The target is the nitrate reductase delta subunit from Rhodobacterales.

Target sequence: MSQKDSLKRSLEMLESRIESLPDEKRHLLQEDLHMLVERMLEAGLEPPKRVRQLDDFLMEERIEAQFDNMPV

Starting minibinder: SEEKIEMYEEQIEILKDILEEVEEGEVEDEEDEIFAQIIMIRAEANEELEDASEEAKEYLEEIIELAEEILEILERRR

Computed backbone of the complex, before any changes:
């Protein structure tokens, strides 16, 4: 089994897990998803469109949550 | 429970072994496999932490900390 297959497999498993979580808990796995996506891109792999959209969506939610802790 | 705590302790030992191998540079041909494995371990630990007992939280936090240390080294080497 190639190392690139391991990245793909883990990405699929992580996406499935995030999709099965309640919406309010999805942020718990945001960083893990993002790091996998970045690692795949560095390896020359293209994550599925739905995963890229999920990654973008969760990143936006993380940024918005941080606004409550930022000084103006 | 004792059964869960034993599972956490075993996972911590595995992570420490992986950390040693990564620190020594002995895993160059397996870095993506290790990266994927550690990501999934950290993801599971973060999910479990939400509803964990105070005792389990201590073990889960150590699991996450070890996982993050391994990931930091792997990111520096890419």

All the structures and outcomes that follow come from computation, with nothing measured at the bench.

The starting design serves as the template until a mutant improves on it. E31N+A36Q alters its second helix, where Glu31 forms a salt bridge with target Arg39 and a backbone hydrogen bond with target Gln3, and Ala36 rests against target Ser6 and Leu7. Predicted affinity falls sharply. Asn31 still touches Gln3 but makes neither bond, while Gln36 hydrogen-bonds to target Ser6 and Ser10. Nearby binder residues lose contacts too, so the larger glutamine may disturb a close fit, though either mutation could be responsible.

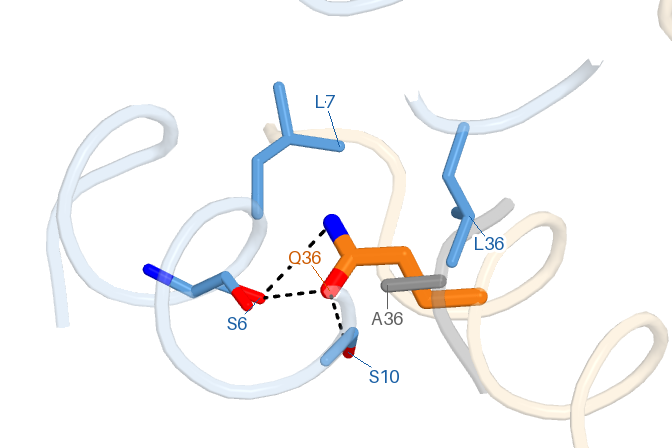
A36Q beside target Ser6, Leu7, Ser10 and Leu36, with the old side chain gray, the new one orange and target residues blue. The close-ups each come from a single predicted structure, whose polar contacts are dashed; the text counts only contacts that most of the models share.

I39H+M40H+R78Y changes the middle of helix 2 and the binder's tail. Ile39 lies against target Asp32, Met35 and Leu36, and Met40 against target Ser10, Met13 and Leu14. Arg78 pairs with target Glu42 but sits near the like-charged target Arg39. The modelled interaction gets much weaker, and the binder has no reliable placement. Polar histidine rings are probably poor substitutes on this largely hydrophobic surface.

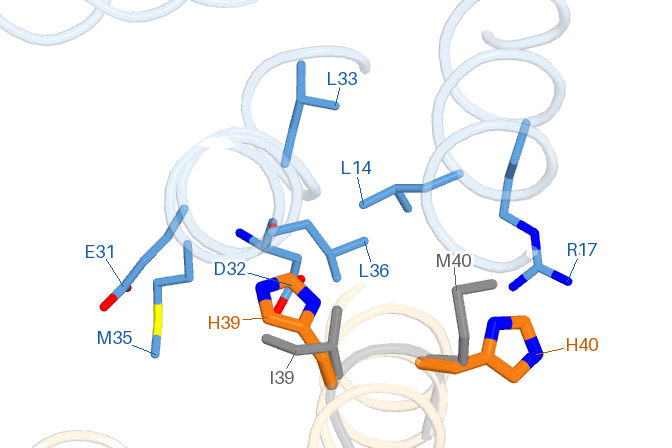
I39H and M40H laid onto the template's pose, near target Leu14, Asp32, Met35 and Leu36.

E31D+E61S shortens the binder's Glu31, partner of target Gln3 and Arg39, and replaces Glu61, a helix 3 residue with no steady target contact. The pair is predicted to strengthen binding and becomes the template. Asp31 keeps the backbone bond to Gln3 but gives up the salt bridge, and Ser61 remains unengaged. Elsewhere, binder Leu74 gains a backbone hydrogen bond to Arg39, while Ile39 loses touch with target Met35. These mixed changes do not clearly explain the gain.

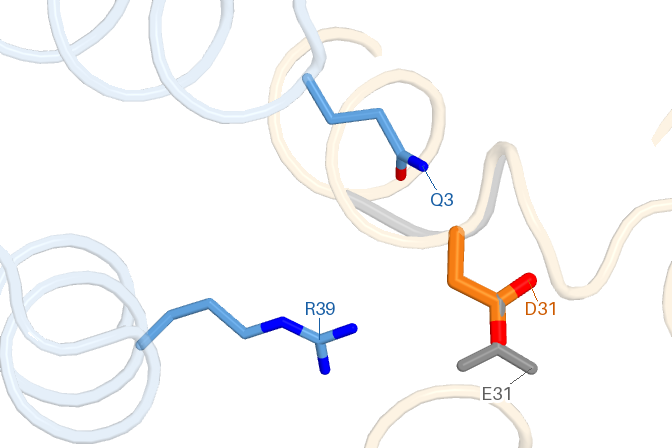
E31D with target Gln3 and Arg39.

In D29H+E75W+R78Y, the binder residues replaced are loop Asp29, which has a backbone hydrogen bond with target Gln3, helix 3 Glu75, which touches target Met35, and Arg78, beside target Arg39 and Glu42. The result is a large predicted loss. No dependable complex emerges, so the cause is uncertain, but two new aromatic rings may be hard to accommodate around Arg39.

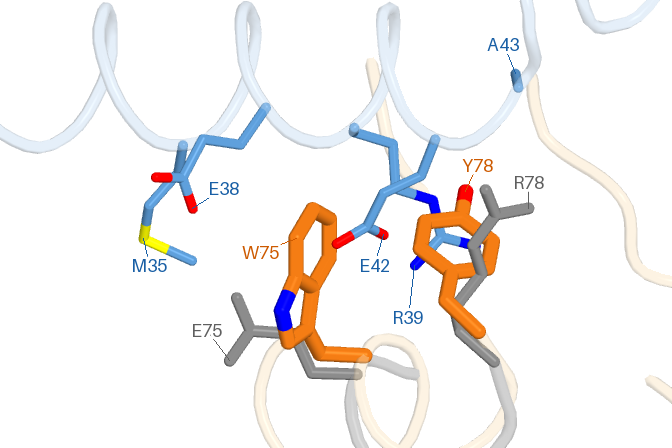
E75W and R78Y superimposed on the template's pose, near target Met35, Arg39 and Glu42.

E30I+R42Q+E50Q spans helix 2. Glu30 grazes target Gln3, Arg42 forms salt bridges with target Glu31 and Asp32, and Glu50 leans on target Leu28. Predicted affinity drops steeply, and the binder's position becomes uncertain. R42Q is a natural suspect, since neutral glutamine cannot balance the target's acidic pair, but it is not tested alone.

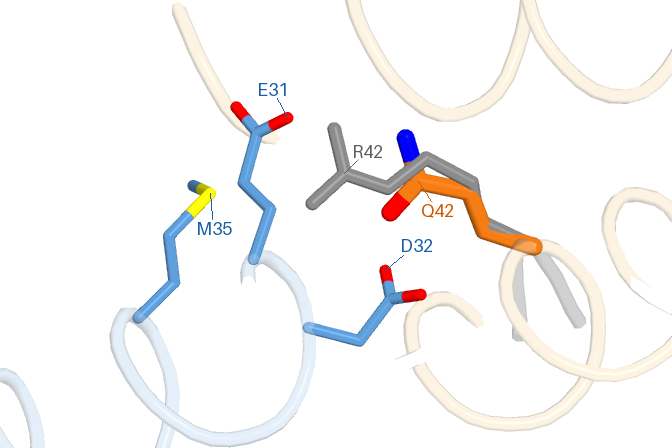
R42Q overlaid on the template's pose, with target Glu31, Asp32 and Met35.

R42I+L71F exchanges the same bridging arginine for a hydrophobic residue and enlarges Leu71, which reaches target Met35 from helix 3. This mutant is predicted to weaken binding greatly, again without a trustworthy arrangement of the chains. Isoleucine, like glutamine, would leave the target's acids without their positive partner, and the phenylalanine may add a problem of fit.

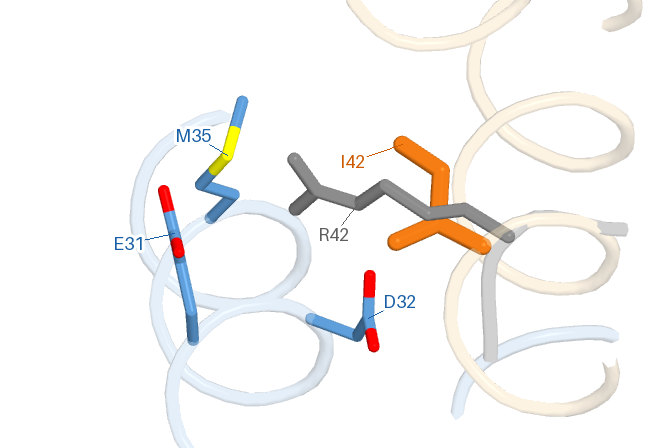
R42I placed on the template's pose, facing target Glu31, Asp32 and Met35.

D32M+E50D acts near both ends of helix 2. The binder's Asp32 touches target Gln3 and Leu7, with a backbone hydrogen bond to Gln3 and a salt bridge to target Arg39, while Glu50 meets target Leu28. A large predicted loss follows. Met32 preserves everything but the salt bridge, and the shorter Asp50 has no steady contact. Binder Ile39 regains target Met35, but Leu71 loses it and Leu74 loses its bond to Arg39. Both the missing charge and the shorter reach may contribute.

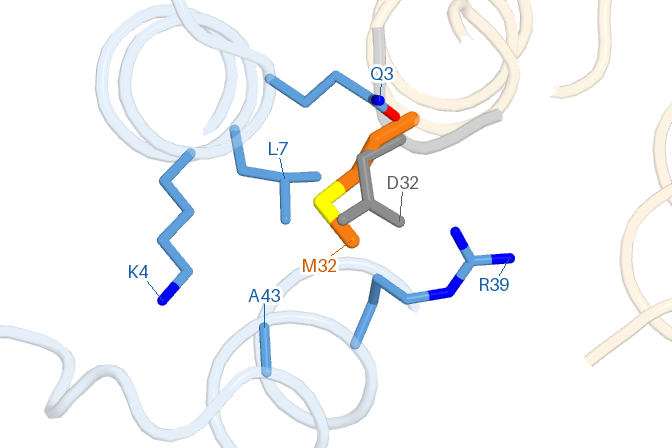
D32M among target Gln3, Lys4, Leu7 and Arg39.

D32S+E50Q revisits those partners of target Arg39 and Leu28 with neutral polar residues. The modelled interaction is far weaker than the template's. Gln50 stays on Leu28 and Ser32 hydrogen-bonds to target Gln3, but the serine reaches neither Leu7 nor Arg39 of the target. Binder Glu75 picks up a salt bridge to Arg39, while Leu74's bond to it and Asp51's bridge to target Lys25 disappear. Both mutants at binder position 32 remove its negative charge, which suggests that the charge matters.

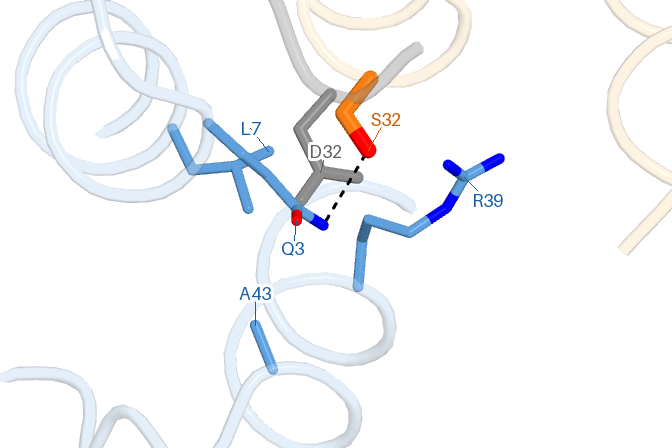
D32S with target Gln3, Leu7, Arg39 and Ala43.

L71W+R78D puts a large ring in place of the leucine on target Met35 and reverses the tail's charge beside target Arg39 and Glu42. Predicted affinity falls a long way. Trp71 still touches Met35, and Asp78 pairs with Arg39 but now lies close to the negative Glu42. Binder Leu74 also loses its bond to Arg39. The reversal seems to trade one repulsion for another, and the tryptophan's bulk could carry its own cost.

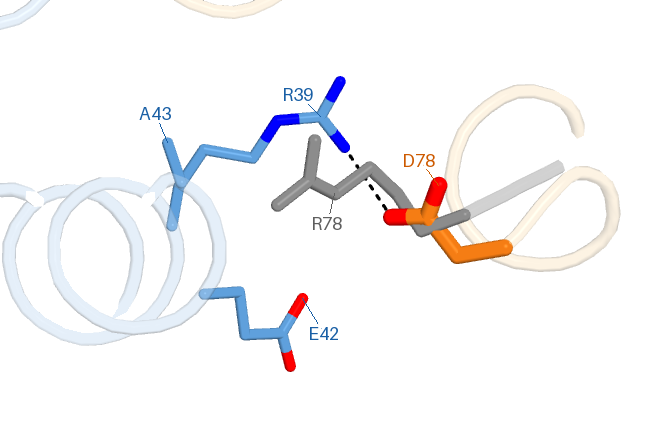
R78D next to target Arg39, Glu42 and Ala43.

E30T+R78Y replaces Glu30, only lightly in contact with target Gln3, along with the tail arginine that bridges to target Glu42. Binding is predicted to weaken. Thr30 is as peripheral as the glutamate was, whereas Tyr78 makes no lasting contact with the target. Losing the tail's attachment is the likelier explanation.

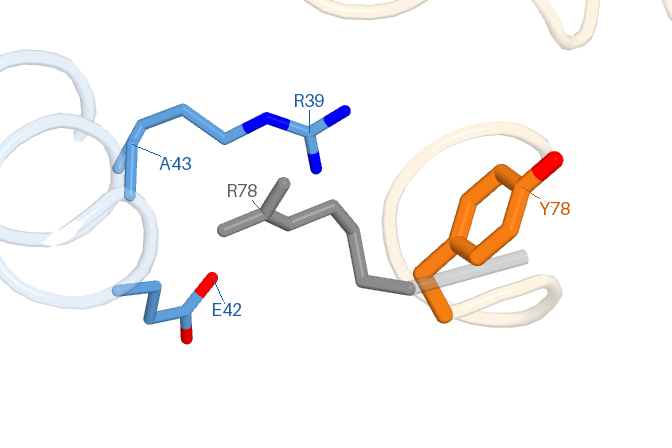
R78Y alongside target Arg39, Glu42 and Ala43.

E50Q+R78N puts neutral amides in place of Glu50, on target Leu28, and Arg78, against target Arg39 and Glu42. Predicted affinity rises, and both mutations join the template. Gln50 holds the Leu28 contact, while Asn78 touches Arg39 and hydrogen-bonds to Glu42. Asparagine plausibly suits this mixed-charge patch because it stays engaged, unlike tyrosine, without the repulsion that arginine or aspartate brings. E50Q may help too, since its earlier appearances were alongside other mutations that could have masked a benefit.

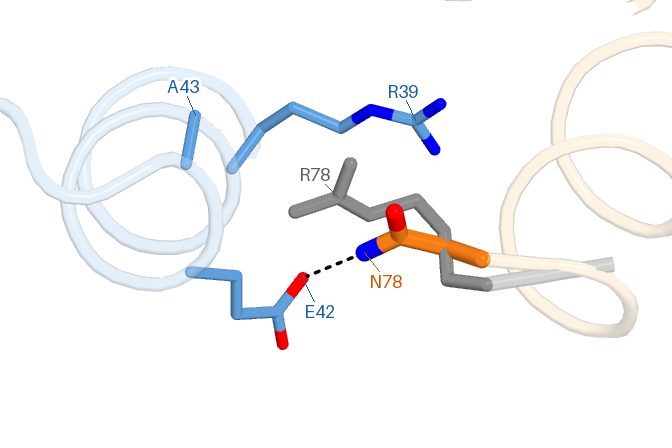
R78N with target Arg39, Glu42 and Ala43.

I39V+D51Y trims Ile39, which in this template contacts target Asp32, Met35 and Leu36, and replaces Asp51, which brushes target Lys25 farther along helix 2. The predicted loss is large. Val39 no longer reaches Met35, although Tyr51 gains a hydrogen bond to Lys25. Valine may fill the central space less well, but the Met35 contact alone is a poor explanation, because the improved E31D+E61S mutant lacks it too.

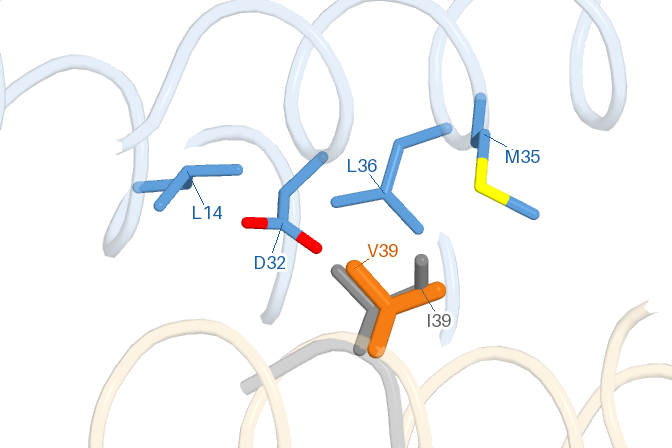
I39V amid target Leu14, Asp32, Met35 and Leu36.

E33Y+F35W+N78Y introduces large aromatics in helix 2 and the tail. Glu33 touches target Ser6 and has a backbone hydrogen bond with target Gln3, Phe35 nestles against target Met35, Leu36 and Arg39, and Asn78 bonds to target Glu42. The modelled interaction weakens severely, leaving no credible pose to inspect. Tryptophan may be too large for the phenylalanine's site, and Tyr78 has already accompanied several predicted losses.

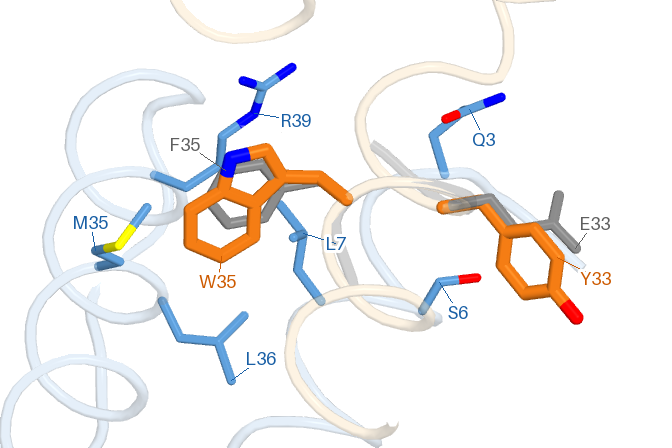
F35W and E33Y laid onto the template's pose, near target Gln3, Ser6, Met35, Leu36 and Arg39.

D31N+F35G neutralizes Asp31, now only skimming target Gln3 and Arg39, and removes the ring that covers target Met35, Leu36 and Arg39. Predicted affinity plunges, and the binding geometry is unresolved. Glycine offers no side chain for packing and tends to destabilize helices, so it is the more probable cause.

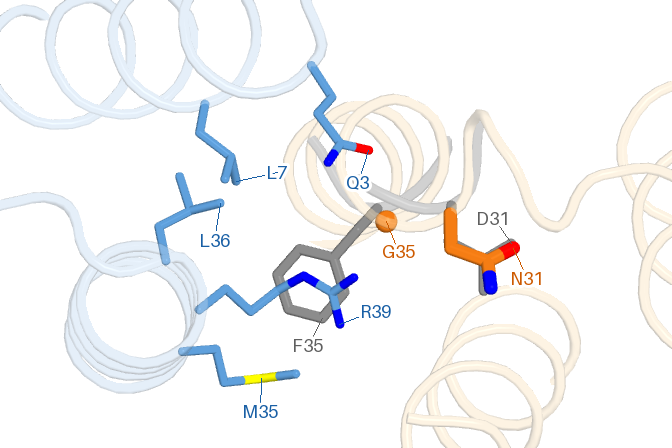
F35G and D31N with target Gln3, Leu7, Met35, Leu36 and Arg39.

F35W+L71H changes Phe35 and Leu71, which approach target Met35 from different binder helices. The combination is predicted to weaken binding substantially, and its contacts cannot be read with confidence. A bulkier ring and a more polar neighbor may disrupt the hydrophobic cluster. Every mutant at either position fares poorly, though none changes one residue alone.

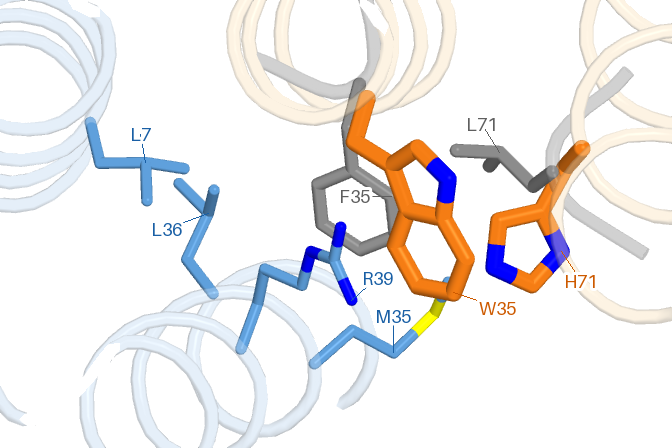
F35W and L71H superimposed on the template's pose, beside target Leu7, Met35, Leu36 and Arg39.

E33L+D51E makes Glu33, the neighbor of target Gln3 and Ser6, hydrophobic and lengthens Asp51, which only just reaches target Lys25. Predicted affinity is essentially unchanged, so the template stays. Leu33 keeps the Ser6 contact but loses the backbone bond to Gln3. Glu51 forms a salt bridge with Lys25, and binder Glu44 comes against target Arg17. These changes may cancel, or each may matter little.

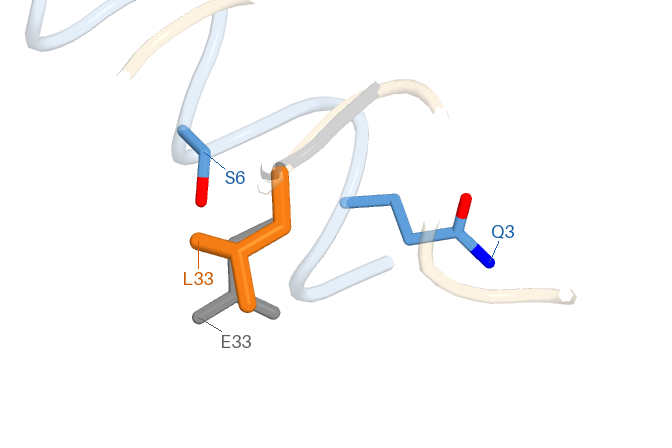
E33L beside target Gln3 and Ser6.

E28K+N46H+E47I combines a loop mutation with two in helix 2. Glu28 has no steady partner, Asn46 lightly touches target Leu28 and Asp32, and Glu47 lies against target Arg17, Leu21 and Leu29, forming a salt bridge with the arginine. The modelled interaction gets stronger, and all three mutations are kept. Lys28 merely grazes target Gln3, His46 hydrogen-bonds to target Asp32, and Ile47 packs against the same residues as before, while binder Glu44 takes over the bridge to Arg17. A plausible reading is that the target's leucines gain a hydrophobic neighbor while its arginine keeps an acidic partner, although the individual contributions cannot be separated.

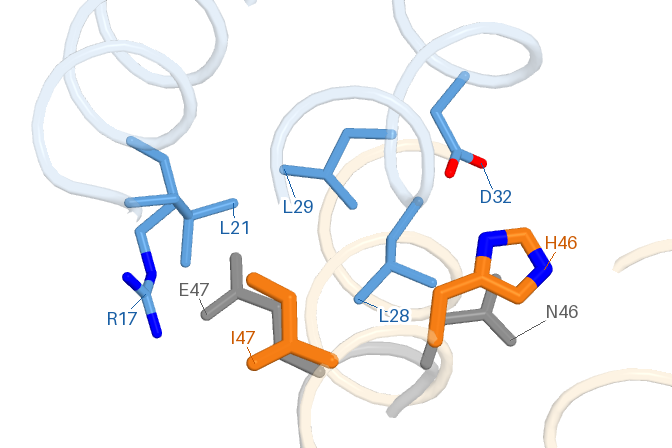
E47I and N46H with target Arg17, Leu21, Leu28, Leu29 and Asp32.

The best design overall carries E28K+E31D+N46H+E47I+E50Q+E61S+R78N. Its interface is confidently modelled, and its predicted binding is far stronger than that of the starting design.

Final sequence: SEEKIEMYEEQIEILKDILEEVEEGEVKDEDDEIFAQIIMIRAEAHIELQDASEEAKEYLSEIIELAEEILEILERRN

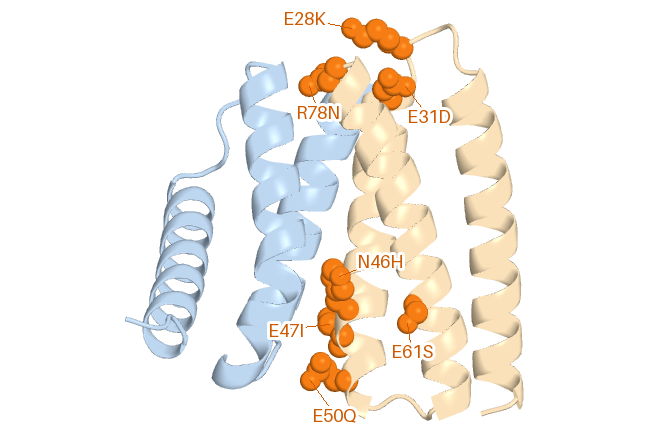
The whole final complex, with the target pale blue, the binder pale orange and side chains that differ from the start as orange spheres.

Because every mutant combines mutations, the preferences at single positions are inferences. The predictions favor a binder whose second helix presents a closely fitted hydrophobic face: Phe35 and Ile39 around target Leu36, a small Ala36 against target Ser6 and Leu7, Met40 on target Met13 and Leu14, and Ile47 by target Leu21 and Leu29. Leu71 supports this face from helix 3 by covering target Met35.

Around that core, they favor complementary charges, with binder Asp32 facing target Arg39, binder Arg42 facing target Glu31 and Asp32, and binder Glu44 facing target Arg17. They also favor a hydrogen-bonding residue at binder position 46, a side chain at 50 long enough to reach target Leu28, and a small neutral amide at 78, where the target presents both charges. The changes to avoid, judging by the predicted losses, are resizing the core residues or making them polar, removing the charge at binder position 32 or 42, and placing tyrosine or aspartate at the tail.